# Substitutions in a nanobody against a bacterial DUF2241 domain-containing protein

Target sequence: MPGETDLARMLATLDVVQRPGRFAFVTGEWPTLAADAAATIHEDEGPTYVVTTEQADAAGAPVDFEAAWLTLTVHSALEAVGLTAAFSAVLGEAGIPCNVLAGYHHDHLLVPADRADEAVSVLRSLAG

Starting nanobody: QVQLVESGGGLVQAGGSLRLSCAASGYDSRIIMSGWFRQAPGKEREGVAAMINSIEQELYADSVKGRFTISRDKGKNTVYLQMDSLKPEDTATYYCAALVLSSSGTASKQWGQGTQVTVSS

A model of the two together, with the target as the first chain:
């Protein structure tokens, strides 16, 4: 579906879905992680993989930060500046750190795993 | 708790302008996002404009882009909606809304009473 740019439709359809499991950001040469990573970023220092904590543990990759993966159900509009910034700003004001992944179809927010319920509550209060 | 009071509604001819105001009062709460919604008879309430207060970013419904402007006066805890080039289709009850963060970290949406805007052809 095309990305949503209209505030009225975005607010009317806004919801958030939590992906099952806990996630970690790892870096380095982890061949078994590269194939199954939920996200990969190629950086000058080497790749970053976003994987489940189970995948990281199985590979022996260190986990410094355990995250919950929240997906915004509205479709991403890569040109539509603002909604992801709004979500990040709102979570930041609530004291909840947030890592944003902009997908082709949806935006995703990775928050501390132990703050997931709070984050979902805050994001859903934007709807309507 | 935050209280929102709207003003500035009324009857205006097509092509005219109105400026809505929403004054906020309350203690021990922080407004992190402000917005305007509207509801025409028989229709669902829809978002019109919003502002993320900390970064002052403005968001608009496509139907009002270029005609409506949201702004904020930090010193008066007041949010405005400047409505220019009004059309009969803009006729609705307009509601101010605020996303409020309590000192305990709980977020909730607060609503004003609504103000009527009627645009005659």
């Amino acid at each position: 579906m095309p990305g949503e740019t209209d505030l009225a439709r975005m607010l009317a359809t806004l919801d958030v879905v939590q992906r099952p499991g806990r996630f970690a950001f790892v870096t380095g040469e982890w061949p078994t992680l590269a194939a199954d990573a939920a996200a990969t970023i190629h950086e000058d220092e080497g790749p970053t993989y976003v994987v489940t904590t189970e995948q990281a543990d199985a590979a022996g990759a260190p986990v410094d930060f355990e995250a919950a993966w929240l997906t915004l159900t509205v479709h991403s509009a890569l040109e539509a500046v603002g909604l992801t910034a709004a979500f990040s700003a709102v979570l930041g004001e609530a004291g909840i750190p947030c890592n944003v992944l902009a997908g082709y179809h949806h935006d995703h927010l990775l928050v501390p795993a132990d703050r997931a319920d709070e984050a979902v509550s805050v994001l859903r209060s934007l709807a309507g | 708790q935050v209280q929102l009071v709207e003003s500035g509604g009324g009857l205006v001819q097509a092509g005219g302008s109105l400026r809505l105001s929403c004054a906020a009062s309350g203690y021990d709460s922080r407004i992190i996002m402000s917005g305007w919604f509207r509801q025409a008879p028989g229709k669902e309430r829809e978002g019109v404009a919003a502002m993320i207060n900390s970064i002052e970013q403005e968001l608009y419904a496509d139907s009002v882009k270029g005609r409506f402007t949201i702004s904020r006066d930090k010193g008066k805890n007041t949010v405005y909606l400047q409505m220019d080039s009004l059309k009969p289709e803009d006729t609705a009850t307009y509601y101010c809304a605020a996303l409020v963060l309590s000192s305990s970290g709980t977020a909730s949406k607060q609503w004003g009473q609504g103000t009527q805007v009627t645009v005659s052809s």

The site on the target is mostly helical. It offers nonpolar side chains, including Leu7, Leu83, Val90 and Leu126, alongside acidic Glu93 and the backbone at the chain's end. Numbering is sequential along each chain, with no antibody scheme, and every substitution is in the binder. All structures and binding changes here are computed predictions, not observations.

## Ala50 to Ile

What happens when Ala50 in CDR2, touching target Leu7, becomes Ile? The design ranks about level, so Ala stays. The larger side chain meets Leu7 and finds no new partner.

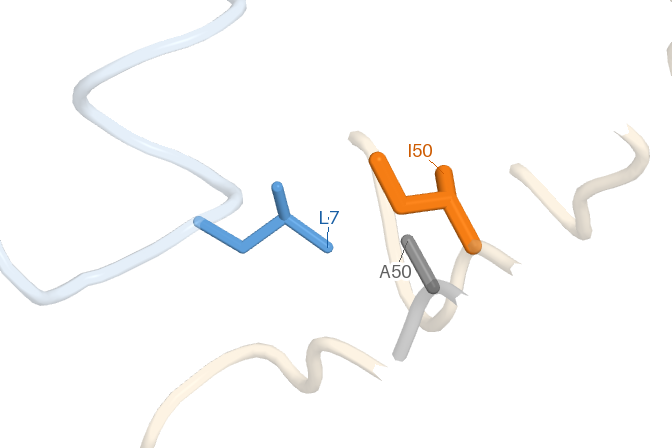
Ala50 to Ile beside target Leu7, with the old side chain gray, the new orange and target residues blue. In every panel, a dashed line is a polar contact in that particular model; a bond that most other predictions lack is treated as absent in the text.

## Glu56 to Asp, Gln57 to Leu, Glu58 to Pro

In CDR2, Gln57 grazes target Val81 and Gly82, while neither glutamate holds a steady contact. How do Asp56, Leu57 and Pro58 fare? They rank lower, with no reliable binding arrangement. Proline may distort the backbone, but its effect is not isolated.

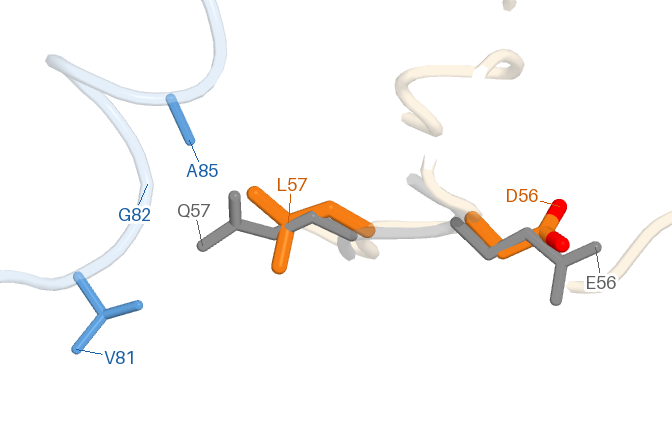
Gln57 to Leu and Glu56 to Asp, with target Val81, Gly82 and Ala85.

## Arg30 to Lys, Leu101 to Ile

Arg30 in CDR1 forms a salt bridge with target Glu93 and hydrogen-bonds to its backbone; Leu101 in CDR3 touches target Glu93 and Ala94. What do Lys30 and Ile101 do? The pair comes out behind in the prediction, its placement uncertain. Charge and hydrophobicity are conserved, so shape may matter.

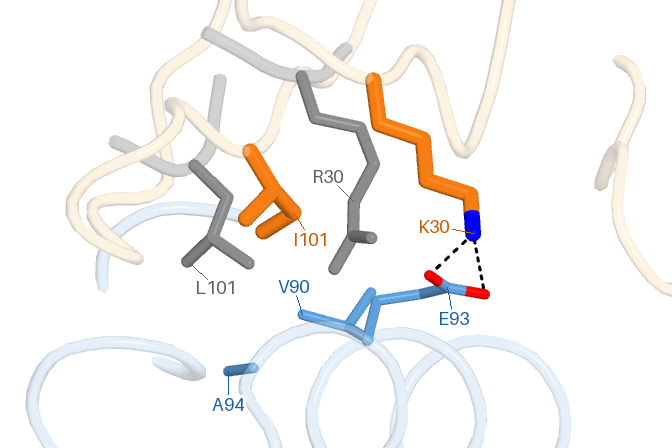
Leu101 to Ile and Arg30 to Lys, with target Val90, Glu93 and Ala94.

## Leu99 to Val

Leu99 in CDR3 rests against target Ser125 and Leu126. How does Val compare? It is inferior by the score, and its contacts cannot be assigned reliably. Its shorter reach may loosen packing in this design.

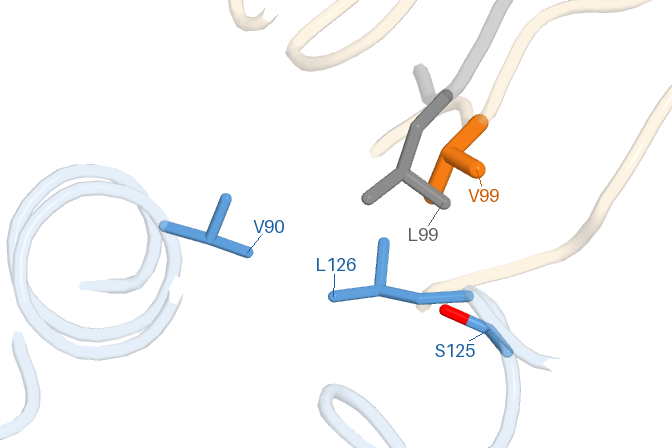
Leu99 to Val, with target Val90, Ser125 and Leu126.

## Gln57 to Tyr, Leu59 to Tyr, Leu101 to Ile

Leu59 in CDR2 lies against target Leu7 and Leu83, while Gln57 skims target Val81 and Gly82, and Leu101 meets target Glu93 and Ala94. What comes of two tyrosines plus Ile101? The design ranks lower and cannot be placed confidently. The rings may crowd the interface, though Ile101 could also contribute.

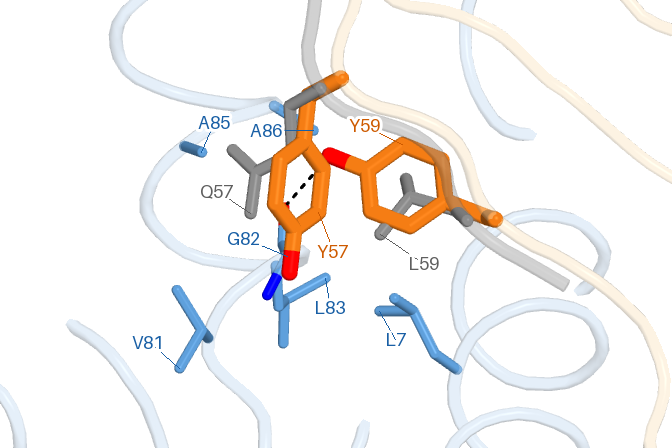
Leu59 to Tyr and Gln57 to Tyr, with target Leu7, Gly82 and Leu83.

## Ser54 to Gly, Leu59 to Gln, Leu101 to Ile

Ser54 in CDR2 brushes target Ala89 and Glu93, and both binder leucines sit as before. What about Gly54, Gln59 and Ile101? They come out behind, with no dependable predicted complex. Polar Gln may suit the target's leucines poorly, but the effects cannot be separated.

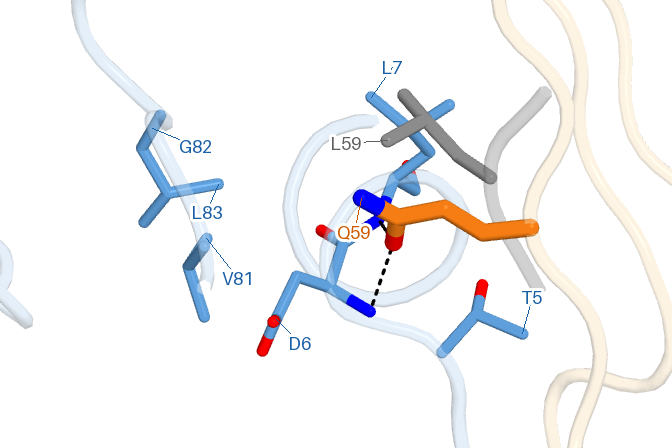
Leu59 to Gln, with target Leu7 and Leu83.

## Ile32 to Leu, Leu99 to Val, Leu101 to Phe

Ile32 in CDR1 touches target Val90 and Glu93, Leu99 target Ser125 and Leu126, and Leu101 target Glu93 and Ala94. How do Leu32, Val99 and Phe101 fare together? They rank higher, and all three carry forward.

Leu32 adds target Ala94 and Val122, Phe101 covers target Ala94, Glu118 and Val122, and Val99 keeps leucine's partners. Binder Ala107 gains a backbone hydrogen bond to target Ser121. Broader nonpolar packing plausibly helps. Since Val99 ranks lower alone, its companions may offset or alter its effect.

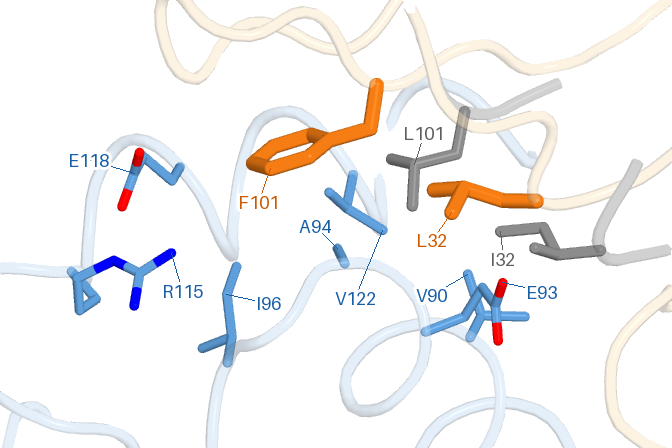
Ile32 to Leu and Leu101 to Phe, with target Val90, Ala94, Glu118 and Val122.

## Leu32 to Gly

Leu32 now spans target Val90, Glu93, Ala94 and Val122. What if it becomes Gly? The result is inferior by the score, with an uncertain binding position. Removing the side chain probably leaves a gap between the target's helices and the binder.

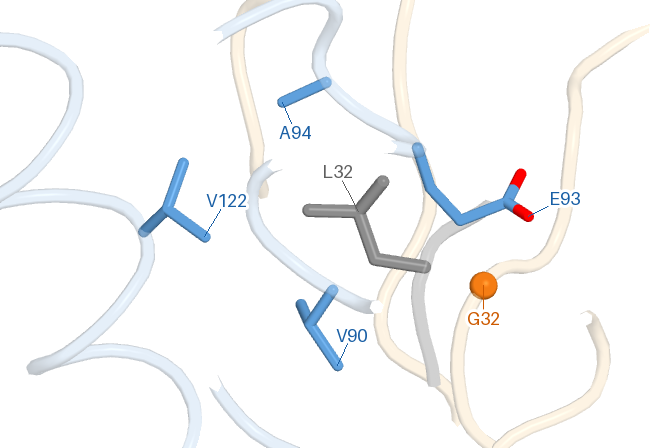
Leu32 to Gly, with target Val90, Glu93, Ala94 and Val122.

## Ile55 to Thr

Ile55 in CDR2 leans on target Ala89. What does Thr do here? It comes out far ahead in the prediction and joins the best design so far. Thr55 only grazes Ala89, while binder Asn53 gains a hydrogen bond to target Glu93. A smaller, polar side chain may suit this edge of the site and let the loop settle.

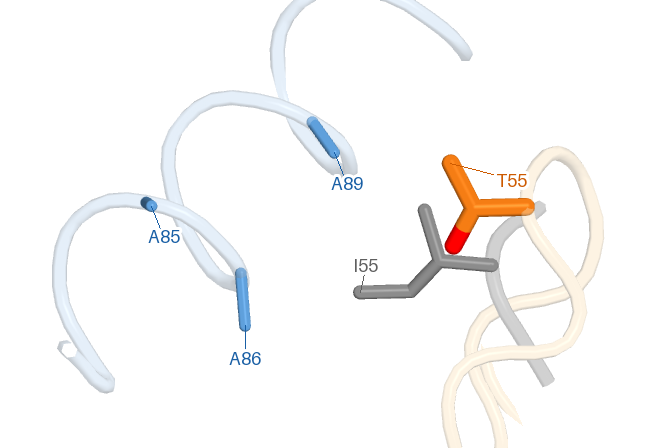
Ile55 to Thr, with target Ala85, Ala86 and Ala89.

## Leu59 to Pro

What follows when Leu59, now touching target Leu7, Leu83 and Ala86, becomes Pro? The design ranks lower. Pro keeps only Leu7, and hydrogen bonds from binder Asn53 and Asp62 to target Glu93 and Asp6, respectively, disappear. The short, rigid ring probably both sacrifices packing and shifts its neighbours.

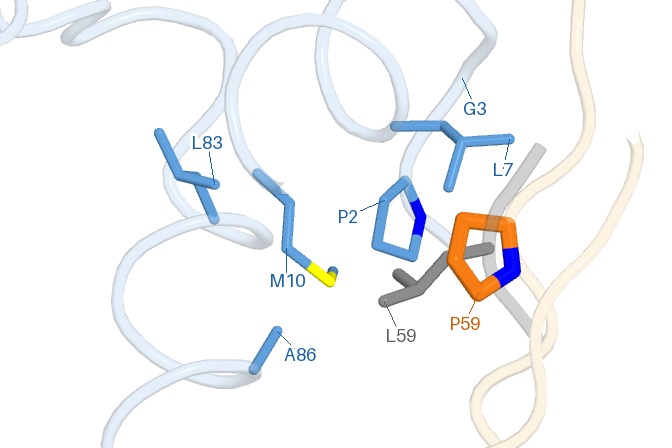
Leu59 to Pro, with target Leu7, Leu83 and Ala86.

## Ala50 to Ile, Ser54 to Gly

Ala50 now scarcely reaches target Leu7, and Ser54 rests on target Glu93. How do Ile50 and Gly54 compare? The pair is superior by the score, and both are kept.

Ile50 sits against Leu7, and Gly54 eases away from Glu93. Binder Ile52 gains target Ala89, although Asn53 loses its hydrogen bond. Closer nonpolar packing may outweigh that loss. The earlier tie for Ile50 points toward Gly54, but comes from a different background, so neither earns sole credit.

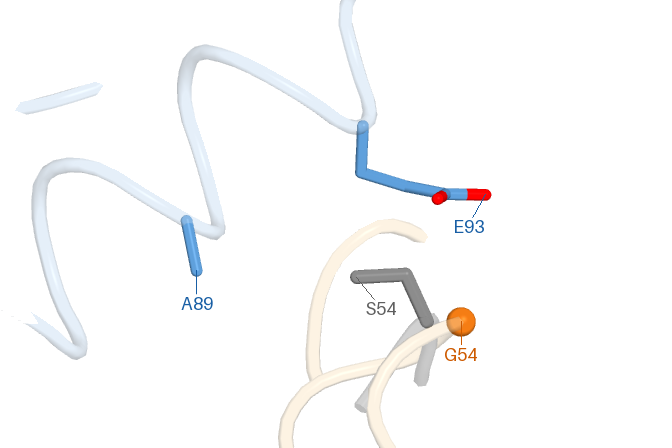
Ser54 to Gly, with target Ala89 and Glu93.

## Ile52 to Met, Gln57 to His

Ile52 in CDR2 covers target Ala86, Ala89 and Val90, while Gln57 skims target Gly82 and Ala86. What do Met52 and His57 bring? They come out behind in the prediction. Met trades target Ala89 for Phe87, His makes only glancing contacts, and binder Asn53 leaves target Glu93. Branched Ile may fit this helix better than flexible Met.

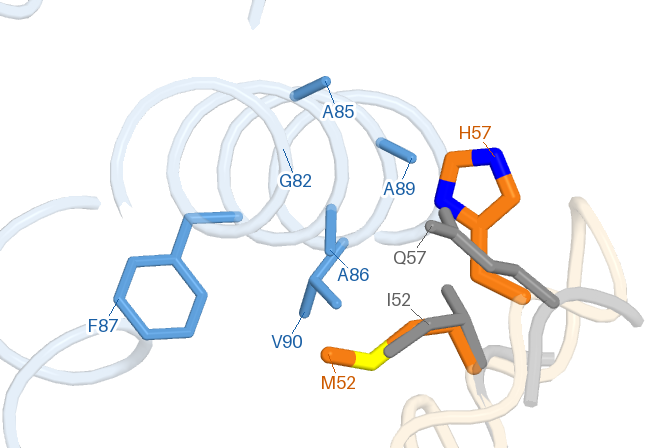
Ile52 to Met and Gln57 to His, with target Ala86, Phe87, Ala89 and Val90.

## Lys109 to Arg

Lys109 in CDR3 hydrogen-bonds to the backbone of target Leu126 and Ala127 and lies against Leu126. How does Arg fare? It ranks lower. The bonds shift to target Ser125 and Leu126 and the packing is lost, suggesting that geometry matters beyond positive charge.

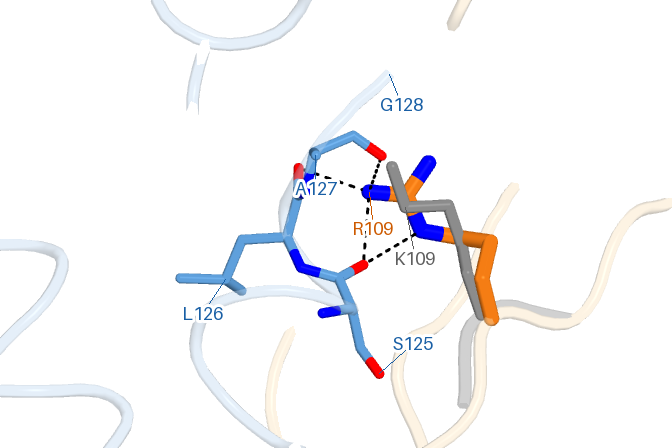
Lys109 to Arg, with target Ser125, Leu126 and Ala127.

## Ile31 to Phe, Leu59 to Phe

Ile31 in CDR1 brushes target Glu93, and Leu59 contacts target Leu7, Leu83 and Ala86. What if both become Phe? By the score, the design is inferior. Both keep their partners and binder Gly54 gains a backbone hydrogen bond to Glu93, but binder Ile52 loses Ala86. Added bulk may disturb neighbouring packing.

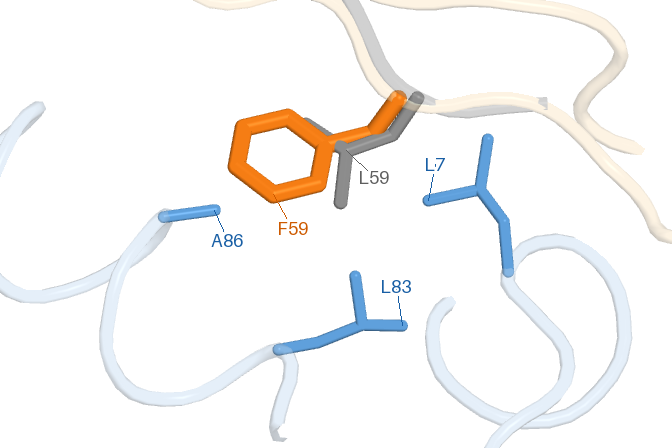
Leu59 to Phe, with target Leu7, Leu83 and Ala86.

## Leu32 to Val, Gly54 to Val, Val99 to Thr

Leu32 spans target Val90, Glu93, Ala94 and Val122, Gly54 grazes Glu93, and Val99 meets target Ser125. Where do Val32, Val54 and Thr99 land? They come out far behind in the prediction.

Both new valines touch only Glu93, while Thr99 bonds to the Ser125 backbone and touches target Leu126. Binder Ile52, Asn53 and Leu59 all lose packing. Shorter reach at 32 and crowding at 54 are plausible causes, though neither is isolated.

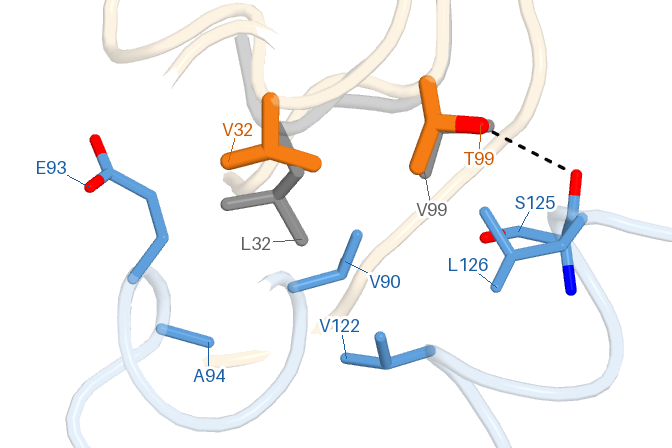
Leu32 to Val and Val99 to Thr, with target Glu93, Ser125 and Leu126.

## Thr106 to Lys

Thr106 in CDR3 lightly touches target Ser121. What does Lys change? The ranking is essentially unchanged, so Thr stays. Lys also just skims Ser121, probably leaving its charge in solvent.

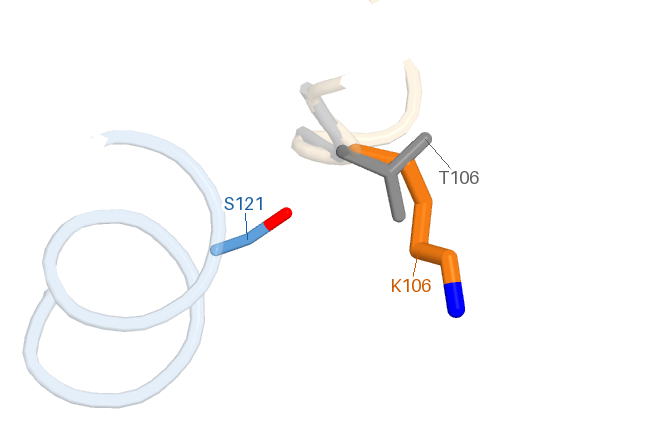
Thr106 to Lys, with target Ser121.

## Arg30 to Gln, Thr106 to Ile

Arg30 hydrogen-bonds to the backbone of target Glu93, and Thr106 brushes target Ser121. How do Gln30 and Ile106 fare? They come out about even and are not kept. Both preserve those contacts, suggesting that a neutral hydrogen-bond donor can serve at 30.

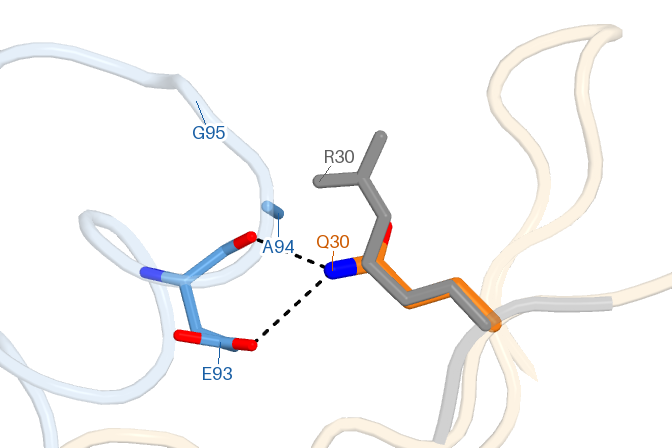
Arg30 to Gln, with target Glu93, Ala94 and Gly95.

## What this target wants

The best design overall carries Ile32 to Leu, Ala50 to Ile, Ser54 to Gly, Ile55 to Thr, Leu99 to Val and Leu101 to Phe. It ranks far higher than the start, with a confidently predicted interface.

Final nanobody: QVQLVESGGGLVQAGGSLRLSCAASGYDSRILMSGWFRQAPGKEREGVAIMINGTEQELYADSVKGRFTISRDKGKNTVYLQMDSLKPEDTATYYCAAVVFSSSGTASKQWGQGTQVTVSS

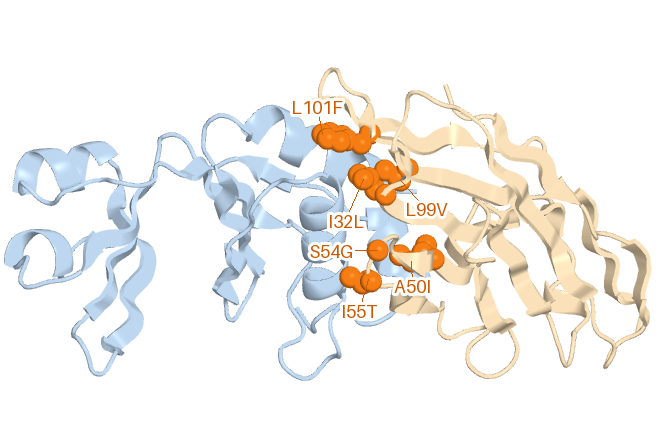
The final complex, with the target pale blue, the binder pale orange and substituted side chains as orange spheres.

The predictions favor fitted nonpolar side chains on two patches. Binder Leu32 and Phe101 cover the area around target Val90, Ala94 and Val122, while binder Ile50, Ile52 and Leu59 cover target Leu7 and the helix from Leu83 to Val90. Hydrogen bonds from binder position 30, Lys109 and the backbones of Asp62 and Ala107 border this packing.

In the binder's CDR2, the predictions favor small residues, Thr at 55 and probably Gly at 54, while position 106 in CDR3 tolerates variety. They disfavor Gly at 32, Pro at 59, Arg at 109 and shortening Leu99 alone. Aromatic or polar residues at 59 also look unpromising, though that evidence comes only from combined substitutions.